Substitutions in an antibody Fv against an SHSP domain-containing protein

The surface covered by this antibody Fv consisted of short strands bearing glutamates, a turn with exposed proline, alanine and phenylalanine side chains, and neighbouring loops. It belonged to an SHSP domain-containing protein from Verrucomicrobiota. The structures and binding effects described here, however plausible, were computed and never measured.

Target sequence: MEYFTRKAYEATQAPKGRKAWHQLEKQYTTHLRSINPLLKDGWRSVATQDLSDEVLQVAERPAFDQVILELESHVLILRGVRQARLPEPTVEPPSWICHEIHVVDDDTVELKVLLSEGEIRVTAEEARIYCSDAGAFRRTA

Starting design: VH: QVQLQQSGDDLVKPGASVKLSCKASGYLFTGYYIDWIKQRPGQGLEWIGRIFPRRGNTYYNEIFKGKATLTVDISSSTAYIQLSSLSSEDSAVYFCARYDSWNLKMAYWGQGTSVTVSS VL: DIQMTQSPASLSASVGETVTITCRTSGDVSSVVAWYQQKQGKSPQLLVYNTDNLADGVPSRFSGSGSVTQYTLKISSLQPEDFGNYYCQHFFSPPLTFGGGTKVEIK

Predicted structure:
Amino acid sequence: MEYFTRKAYEATQAPKGRKAWHQLEKQYTTHLRSINPLLKDGWRSVATQDLSDEVLQVAERPAFDQVILELESHVLILRGVRQARLPEPTVEPPSWICHEIHVVDDDTVELKVLLSEGEIRVTAEEARIYCSDAGAFRRTA
Amino acid sequence: QVQLQQSGDDLVKPGASVKLSCKASGYLFTGYYIDWIKQRPGQGLEWIGRIFPRRGNTYYNEIFKGKATLTVDISSSTAYIQLSSLSSEDSAVYFCARYDSWNLKMAYWGQGTSVTVSS
Amino acid sequence: DIQMTQSPASLSASVGETVTITCRTSGDVSSVVAWYQQKQGKSPQLLVYNTDNLADGVPSRFSGSGSVTQYTLKISSLQPEDFGNYYCQHFFSPPLTFGGGTKVEIK
């Protein structure tokens, strides 16, 4: 995480840390504006989606080139995965605190996620995000 | 301790269907894919497909589409494979294995179930 | 689909010898290759994953290497318990195919 570090998050227990966190939010918003022209549609959707406080139900990698992140009300599917670091499955899954999007090269973007416990890092070519409707978890494009 | 206990061997007639089970214990069943692998007598390993218990989503090897159907019962921590329209080419040992998305490996295998299709 | 071409199909070796088994892939599999040992009538046992990571409890005489489209399992100083069948598998994208196998026999 370049903006929303674990240390910065832990400091939000005090007013000075919360003020610092709001400054990081402003800096990250500037970063998002600067990279937006470089992002493909799916990555733009991920970049603007508020997922805070959602429980990460599953982080799975069905194969090397695909990652699926299931949240309480959203599913994020990443394709053309080049690198991934995911948390192991647990009985008590962590909550999503926030995420950052960073352009790596012409074809790939990095997603960094700060969880209540642990982090996610995925570098991928494509991303798609879906709302989890009643009875319809997976949708084909 | 992770364990995958498979159902007993089966003798079946051509054209019938069979449903094999793989009961998991010692880990969070909903957090890992279960893979199914076929091995004909004296032959190599063939990847059939996988199922993710939490969502029921599947990936199949194309050559097994229409032959194999993968399902799960979360309440009993059991994965199933149903084989349809059985022929002599379906006579094999069928393994289940737990796929670890974290490390991209399959370290835990069931003991295998032998299916024999006799005329 | 990515094909795994394993060679040799069989080999004969004496206890104490070093043997090498090779898998060639039809496309770049980004080093996500595993190796298994299977003894007659038993389930496969994981030896190596992600090219060069030794599975828990596997003797250090087993080692893996390779990149892109060529991967190798090396067994140094063969022991009597090492005779059996060996398979490679990739995890790059479905189908997650196996190699055709290598039978390692006592000379």

Binder residues are labelled heavy or light, and unlabelled residues belong to the target. Numbering is sequential along each chain and follows no antibody scheme. Each round began from the best design so far and was compared with it.

1. Light P94L replaced a CDR-L3 proline that rested against A63 in the target's turn. Predicted affinity increased, and the substitution was kept. The leucine reached P62 as well as A63, suggesting that a longer nonpolar side chain covered this patch more fully.

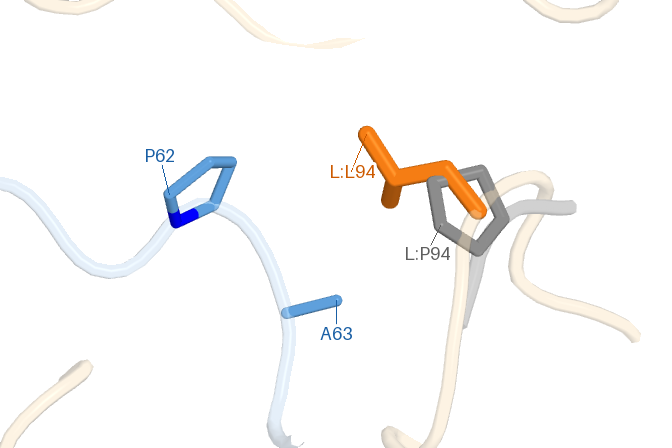
Light P94L beside P62 and A63, with the old side chain in gray, the new one in orange and target residues in blue. In every panel, a dashed line is a polar contact in that particular model; some don't hold up in repeat predictions, and the text doesn't count them.

2. Heavy Y59I + heavy L104F changed a CDR-H2 tyrosine touching P62 and a CDR-H3 leucine touching F64. The pair scored above the best design so far and was carried forward. The isoleucine still met P62, while the phenylalanine lay against both R61 and F64. A closer fit around the turn may have helped, but this round could not divide the credit.

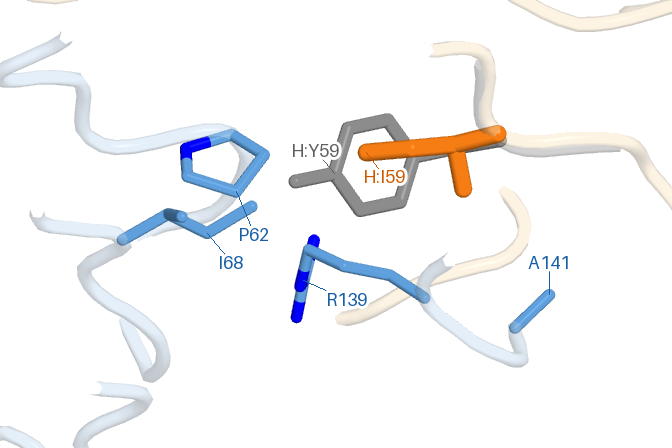
Heavy Y59I near P62, I68, R139 and A141, with the old binder laid onto the new pose.

3. Heavy G31F added a ring in CDR-H1, where glycine had only grazed E60 and P89. Predicted affinity stayed about level, and the glycine was retained. The ring contacted P89 and T90, but heavy L28 lost both and heavy Y32 lost P89. The new packing apparently just replaced the old.

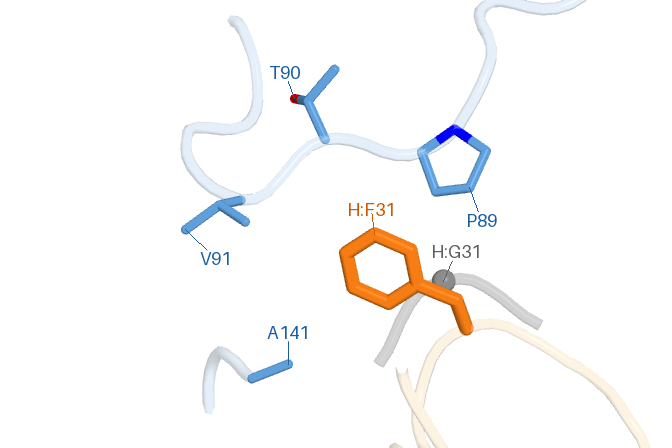
Heavy G31F with P89, T90, V91 and A141.

4. Heavy F104W enlarged the ring lying against R61 and F64. The variant was expected to be a much weaker binder and was dropped. Tryptophan kept both partners and added A63, while heavy Y33 lost its contact with P62. The extra bulk may have disturbed the neighbouring fit around the turn.

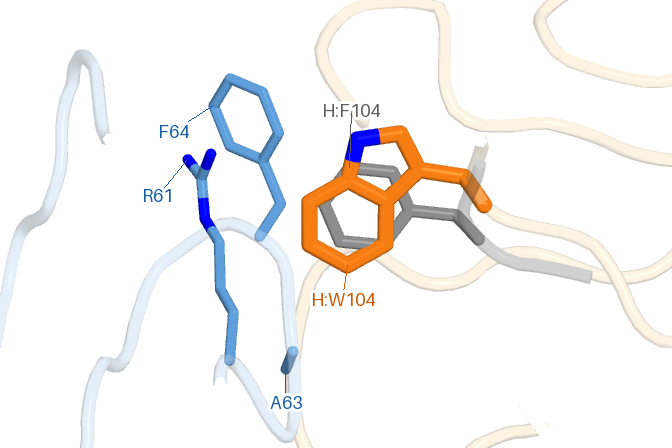
Heavy F104W beside R61, A63 and F64.

5. Heavy K105R exchanged one positive residue for another at a CDR-H3 position with no lasting target contact. It was predicted to be helpful and was kept. Arginine made no consistent contact either, so the contacts did not explain the gain.

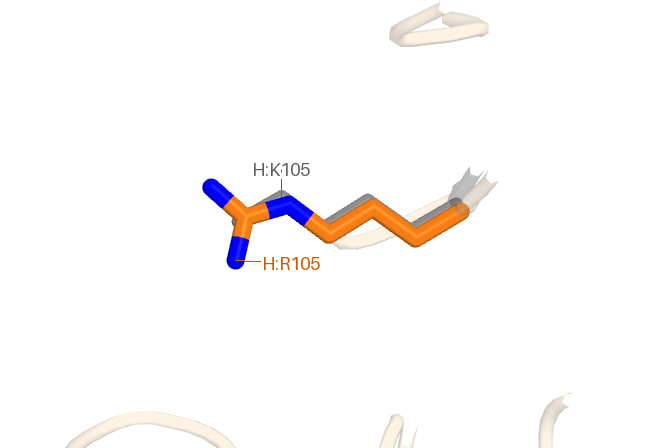
Heavy K105R, with no target residue near enough to be drawn.

6. Heavy F52Y added a hydroxyl to the CDR-H2 ring covering V58 and E60. The substitution was predicted to be harmless but was not adopted. Tyrosine covered the same residues without forming a hydrogen bond to the target, so the hydroxyl seemed to add little.

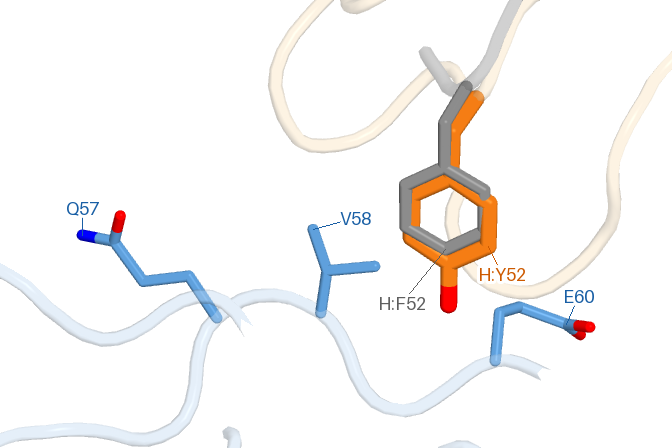
Heavy F52Y alongside Q57, V58 and E60.

7. Heavy I59Y + heavy Y99F restored tyrosine where isoleucine touched P62, and removed the hydroxyl from a CDR-H3 tyrosine hydrogen-bonded to the backbone of R61 and P62. Predicted affinity decreased, and neither was kept. Heavy Y59 still touched P62, but heavy F99 only brushed R61 and P62. The lost hydrogen bonds were a plausible cause, though either substitution could have contributed.

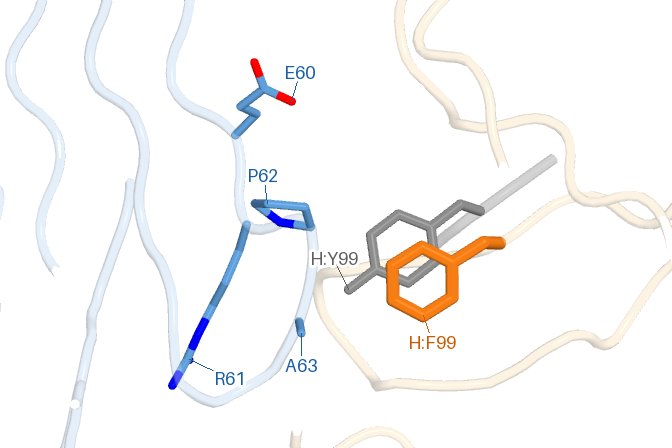
Heavy Y99F with E60, R61, P62 and A63.

8. Light S30R put a long, charged side chain in place of a CDR-L1 serine adjoining F64. It scored about even with the best design so far, and serine stayed. Arginine also touched F64 but formed no salt bridge, which may be why its charge brought no benefit.

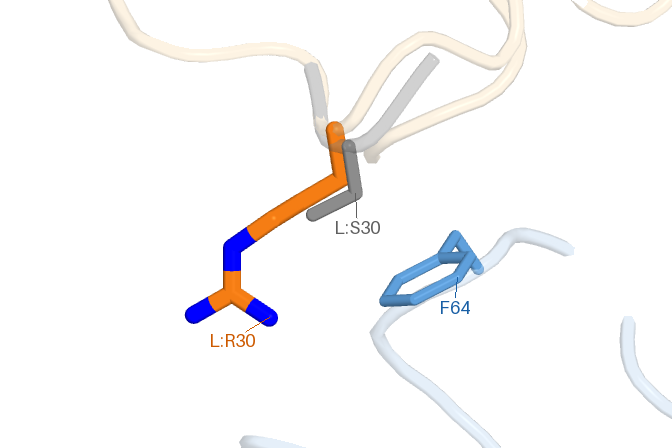
Light S30R next to F64.

9. Heavy I59Y, now on its own, replaced the isoleucine against P62. It was predicted to be harmful and was set aside. Tyrosine touched P62 and I68 and hydrogen-bonded to E60, yet heavy R50 lost its packing against P62 and heavy Y99 its bond to the R61 backbone. The ring probably cost its neighbours more than it gained. This comparison isolated an advantage for isoleucine in the current background.

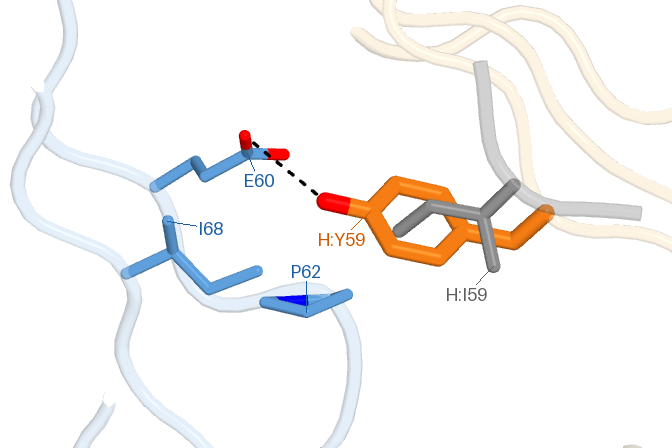
Heavy I59Y among E60, P62 and I68.

10. Heavy Y99L replaced the tyrosine that lay against P62 and bonded to the backbone of R61 and P62. Predicted affinity decreased sharply, so tyrosine remained. Leucine held no stable contact with the target, presumably because it lacked both the reach of the ring and the hydroxyl.

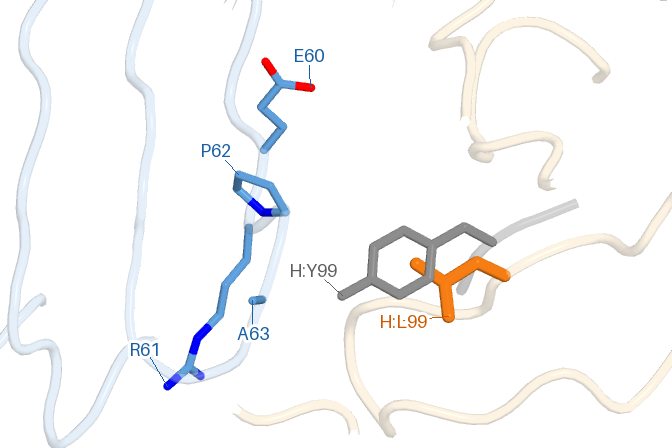
Heavy Y99L shown with E60, R61, P62 and A63.

11. Heavy R54K altered a CDR-H2 arginine that leaned on Q57 and hydrogen-bonded to the backbone of Q57 and T90. The variant scored below the best design so far and was discarded. Lysine kept only the bond to Q57. Since the charge was unchanged, arginine's advantage probably lay in its broad guanidinium group, which could bridge two target segments.

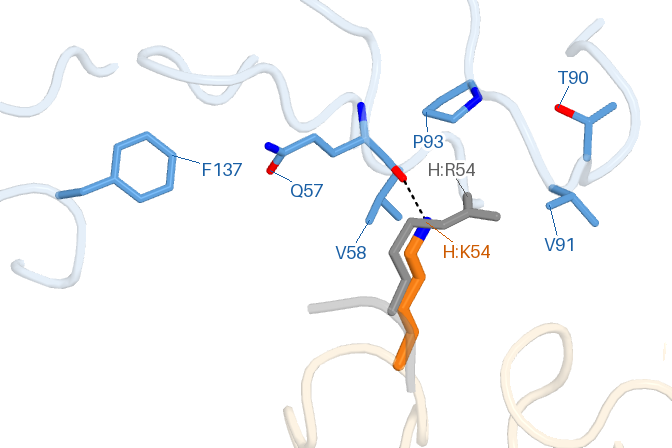
Heavy R54K with target residues including Q57, V58 and T90.

12. Heavy Y32R replaced a CDR-H1 tyrosine resting on P89. The variant was expected to bind about as well and was not taken forward. Arginine kept the P89 contact and formed a salt bridge with E88, while heavy W102 lost its contact with E88. That trade, or the cost of stripping water from the charges, may have cancelled any gain.

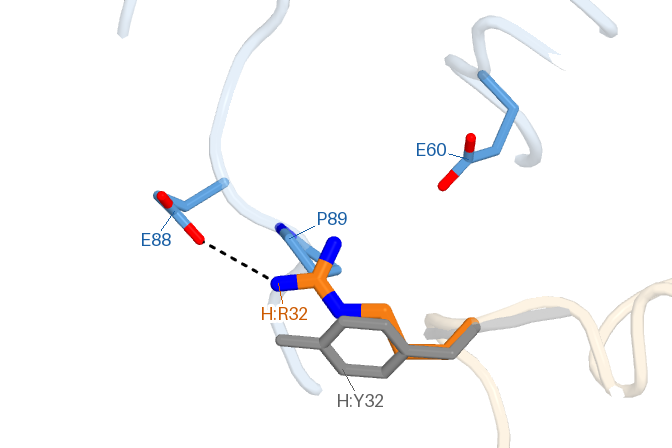
Heavy Y32R near E60, E88 and P89.

13. Heavy I59L + light L94S changed two residues touching P62, the second of which also met A63. The pair was predicted to be very harmful and was rejected. Heavy L59 made no persistent contact, and light S94 only skimmed A63. Loss of nonpolar cover over the turn was the likely reason, although the share of each substitution was unknown.

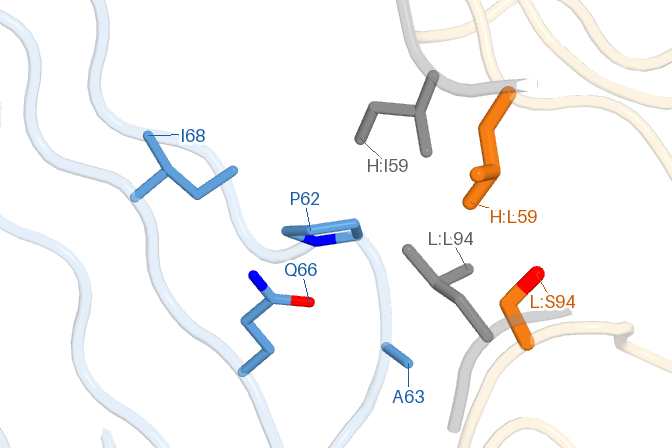
Heavy I59L + light L94S with P62, A63, Q66 and I68.

14. Light S30L + light S93E replaced one serine against F64 and another at the fringe of A63 and D65. This variant scored far below the best design so far, and both serines stayed. The leucine preserved the F64 contact, while the glutamate sat close to D65. Repulsion between the two acids was a likely explanation, but neither substitution was tested alone.

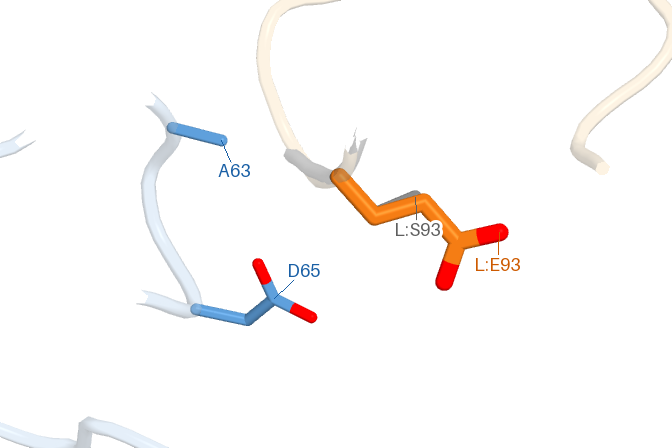
Light S93E beside A63 and D65.

15. Light L94R introduced a charge where leucine covered P62 and A63. A large decrease in predicted affinity followed, and leucine was retained. Arginine gave up both contacts and lay near the target's R79, so lost packing was probably compounded by repulsion between positive charges.

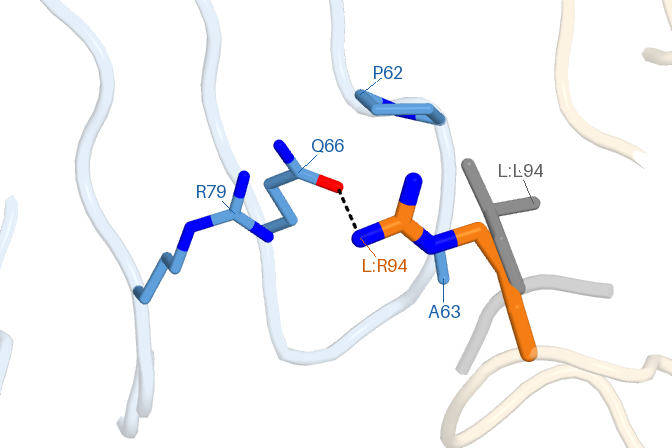
Light L94R with P62, A63, Q66 and R79.

16. Heavy Y99F, this time alone, removed the hydroxyl that bonded to the backbone of R61 and P62. The result was expected to be a weaker binder and was not kept. The ring still rested on P62, which pointed to the missing hydrogen bonds as the cause.

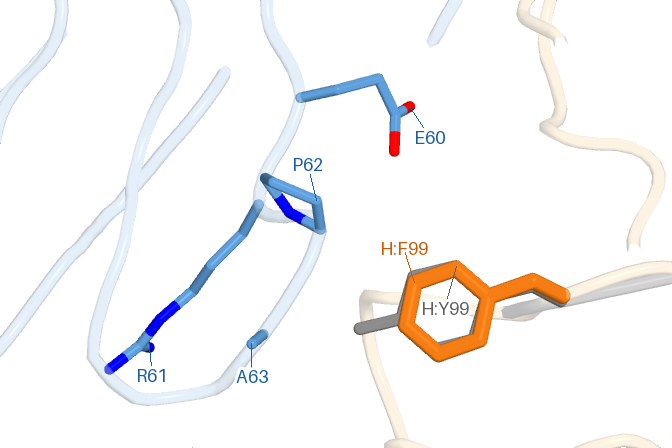
Heavy Y99F near E60, R61, P62 and A63.

17. Heavy Y99V put a short, branched side chain in place of the same tyrosine at R61 and P62. It was predicted to be strongly harmful and was dropped. Valine made no sustained contact, the binder shifted on the target, and heavy L28 and heavy Y32 came away from P89. Leucine and valine both cost more than phenylalanine, suggesting that the ring mattered as well as the hydroxyl.

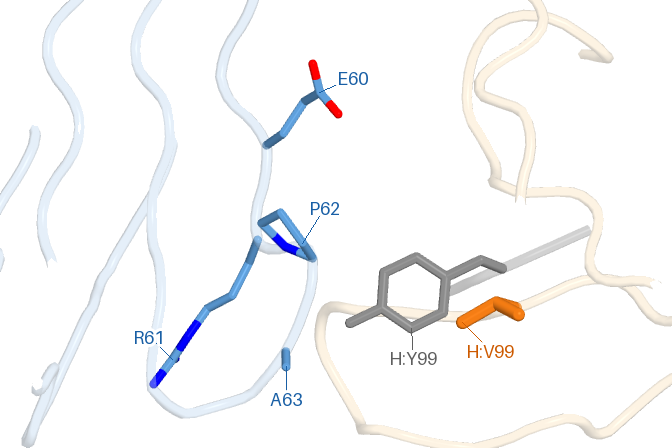
Heavy Y99V with E60, R61, P62 and A63.

The best design overall carried heavy Y59I + heavy L104F + heavy K105R + light P94L. Its predicted affinity was far above that of the starting design, and its interface was modelled with confidence.

Final design: VH: QVQLQQSGDDLVKPGASVKLSCKASGYLFTGYYIDWIKQRPGQGLEWIGRIFPRRGNTIYNEIFKGKATLTVDISSSTAYIQLSSLSSEDSAVYFCARYDSWNFRMAYWGQGTSVTVSS VL: DIQMTQSPASLSASVGETVTITCRTSGDVSSVVAWYQQKQGKSPQLLVYNTDNLADGVPSRFSGSGSVTQYTLKISSLQPEDFGNYYCQHFFSLPLTFGGGTKVEIK

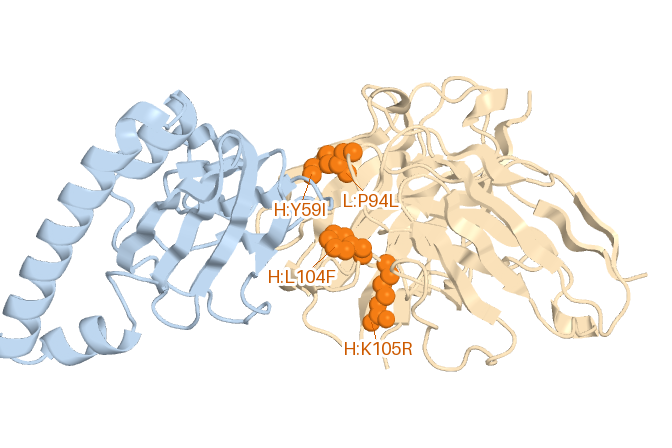
The whole final complex, with the target in pale blue, the binder in pale orange and side chains that differ from the start as orange spheres.

For this target, the predictions favored a snug, largely nonpolar fit around the turn from R61 to F64. They favored tyrosine at heavy 99, with its ring on P62 and its hydroxyl bonded to the backbone, supported by isoleucine at heavy 59 and leucine at light 94. Phenylalanine suited heavy 104, although its advantage over leucine was never isolated. Arginine was preferred to lysine at heavy 54, where it bridged Q57 and T90, and for unexplained reasons at heavy 105. Either phenylalanine or tyrosine served at heavy 52. Light F91 and light F92 made backbone hydrogen bonds to the turn but were never varied.

The predictions argued against aliphatic residues at heavy 99, tyrosine at heavy 59 and tryptophan at heavy 104. They also disfavored a positive charge at light 94 near R79 and, less certainly, a negative one at light 93 near D65. New contacts along the loop from E88 to T90 brought no predicted gain when they displaced existing ones.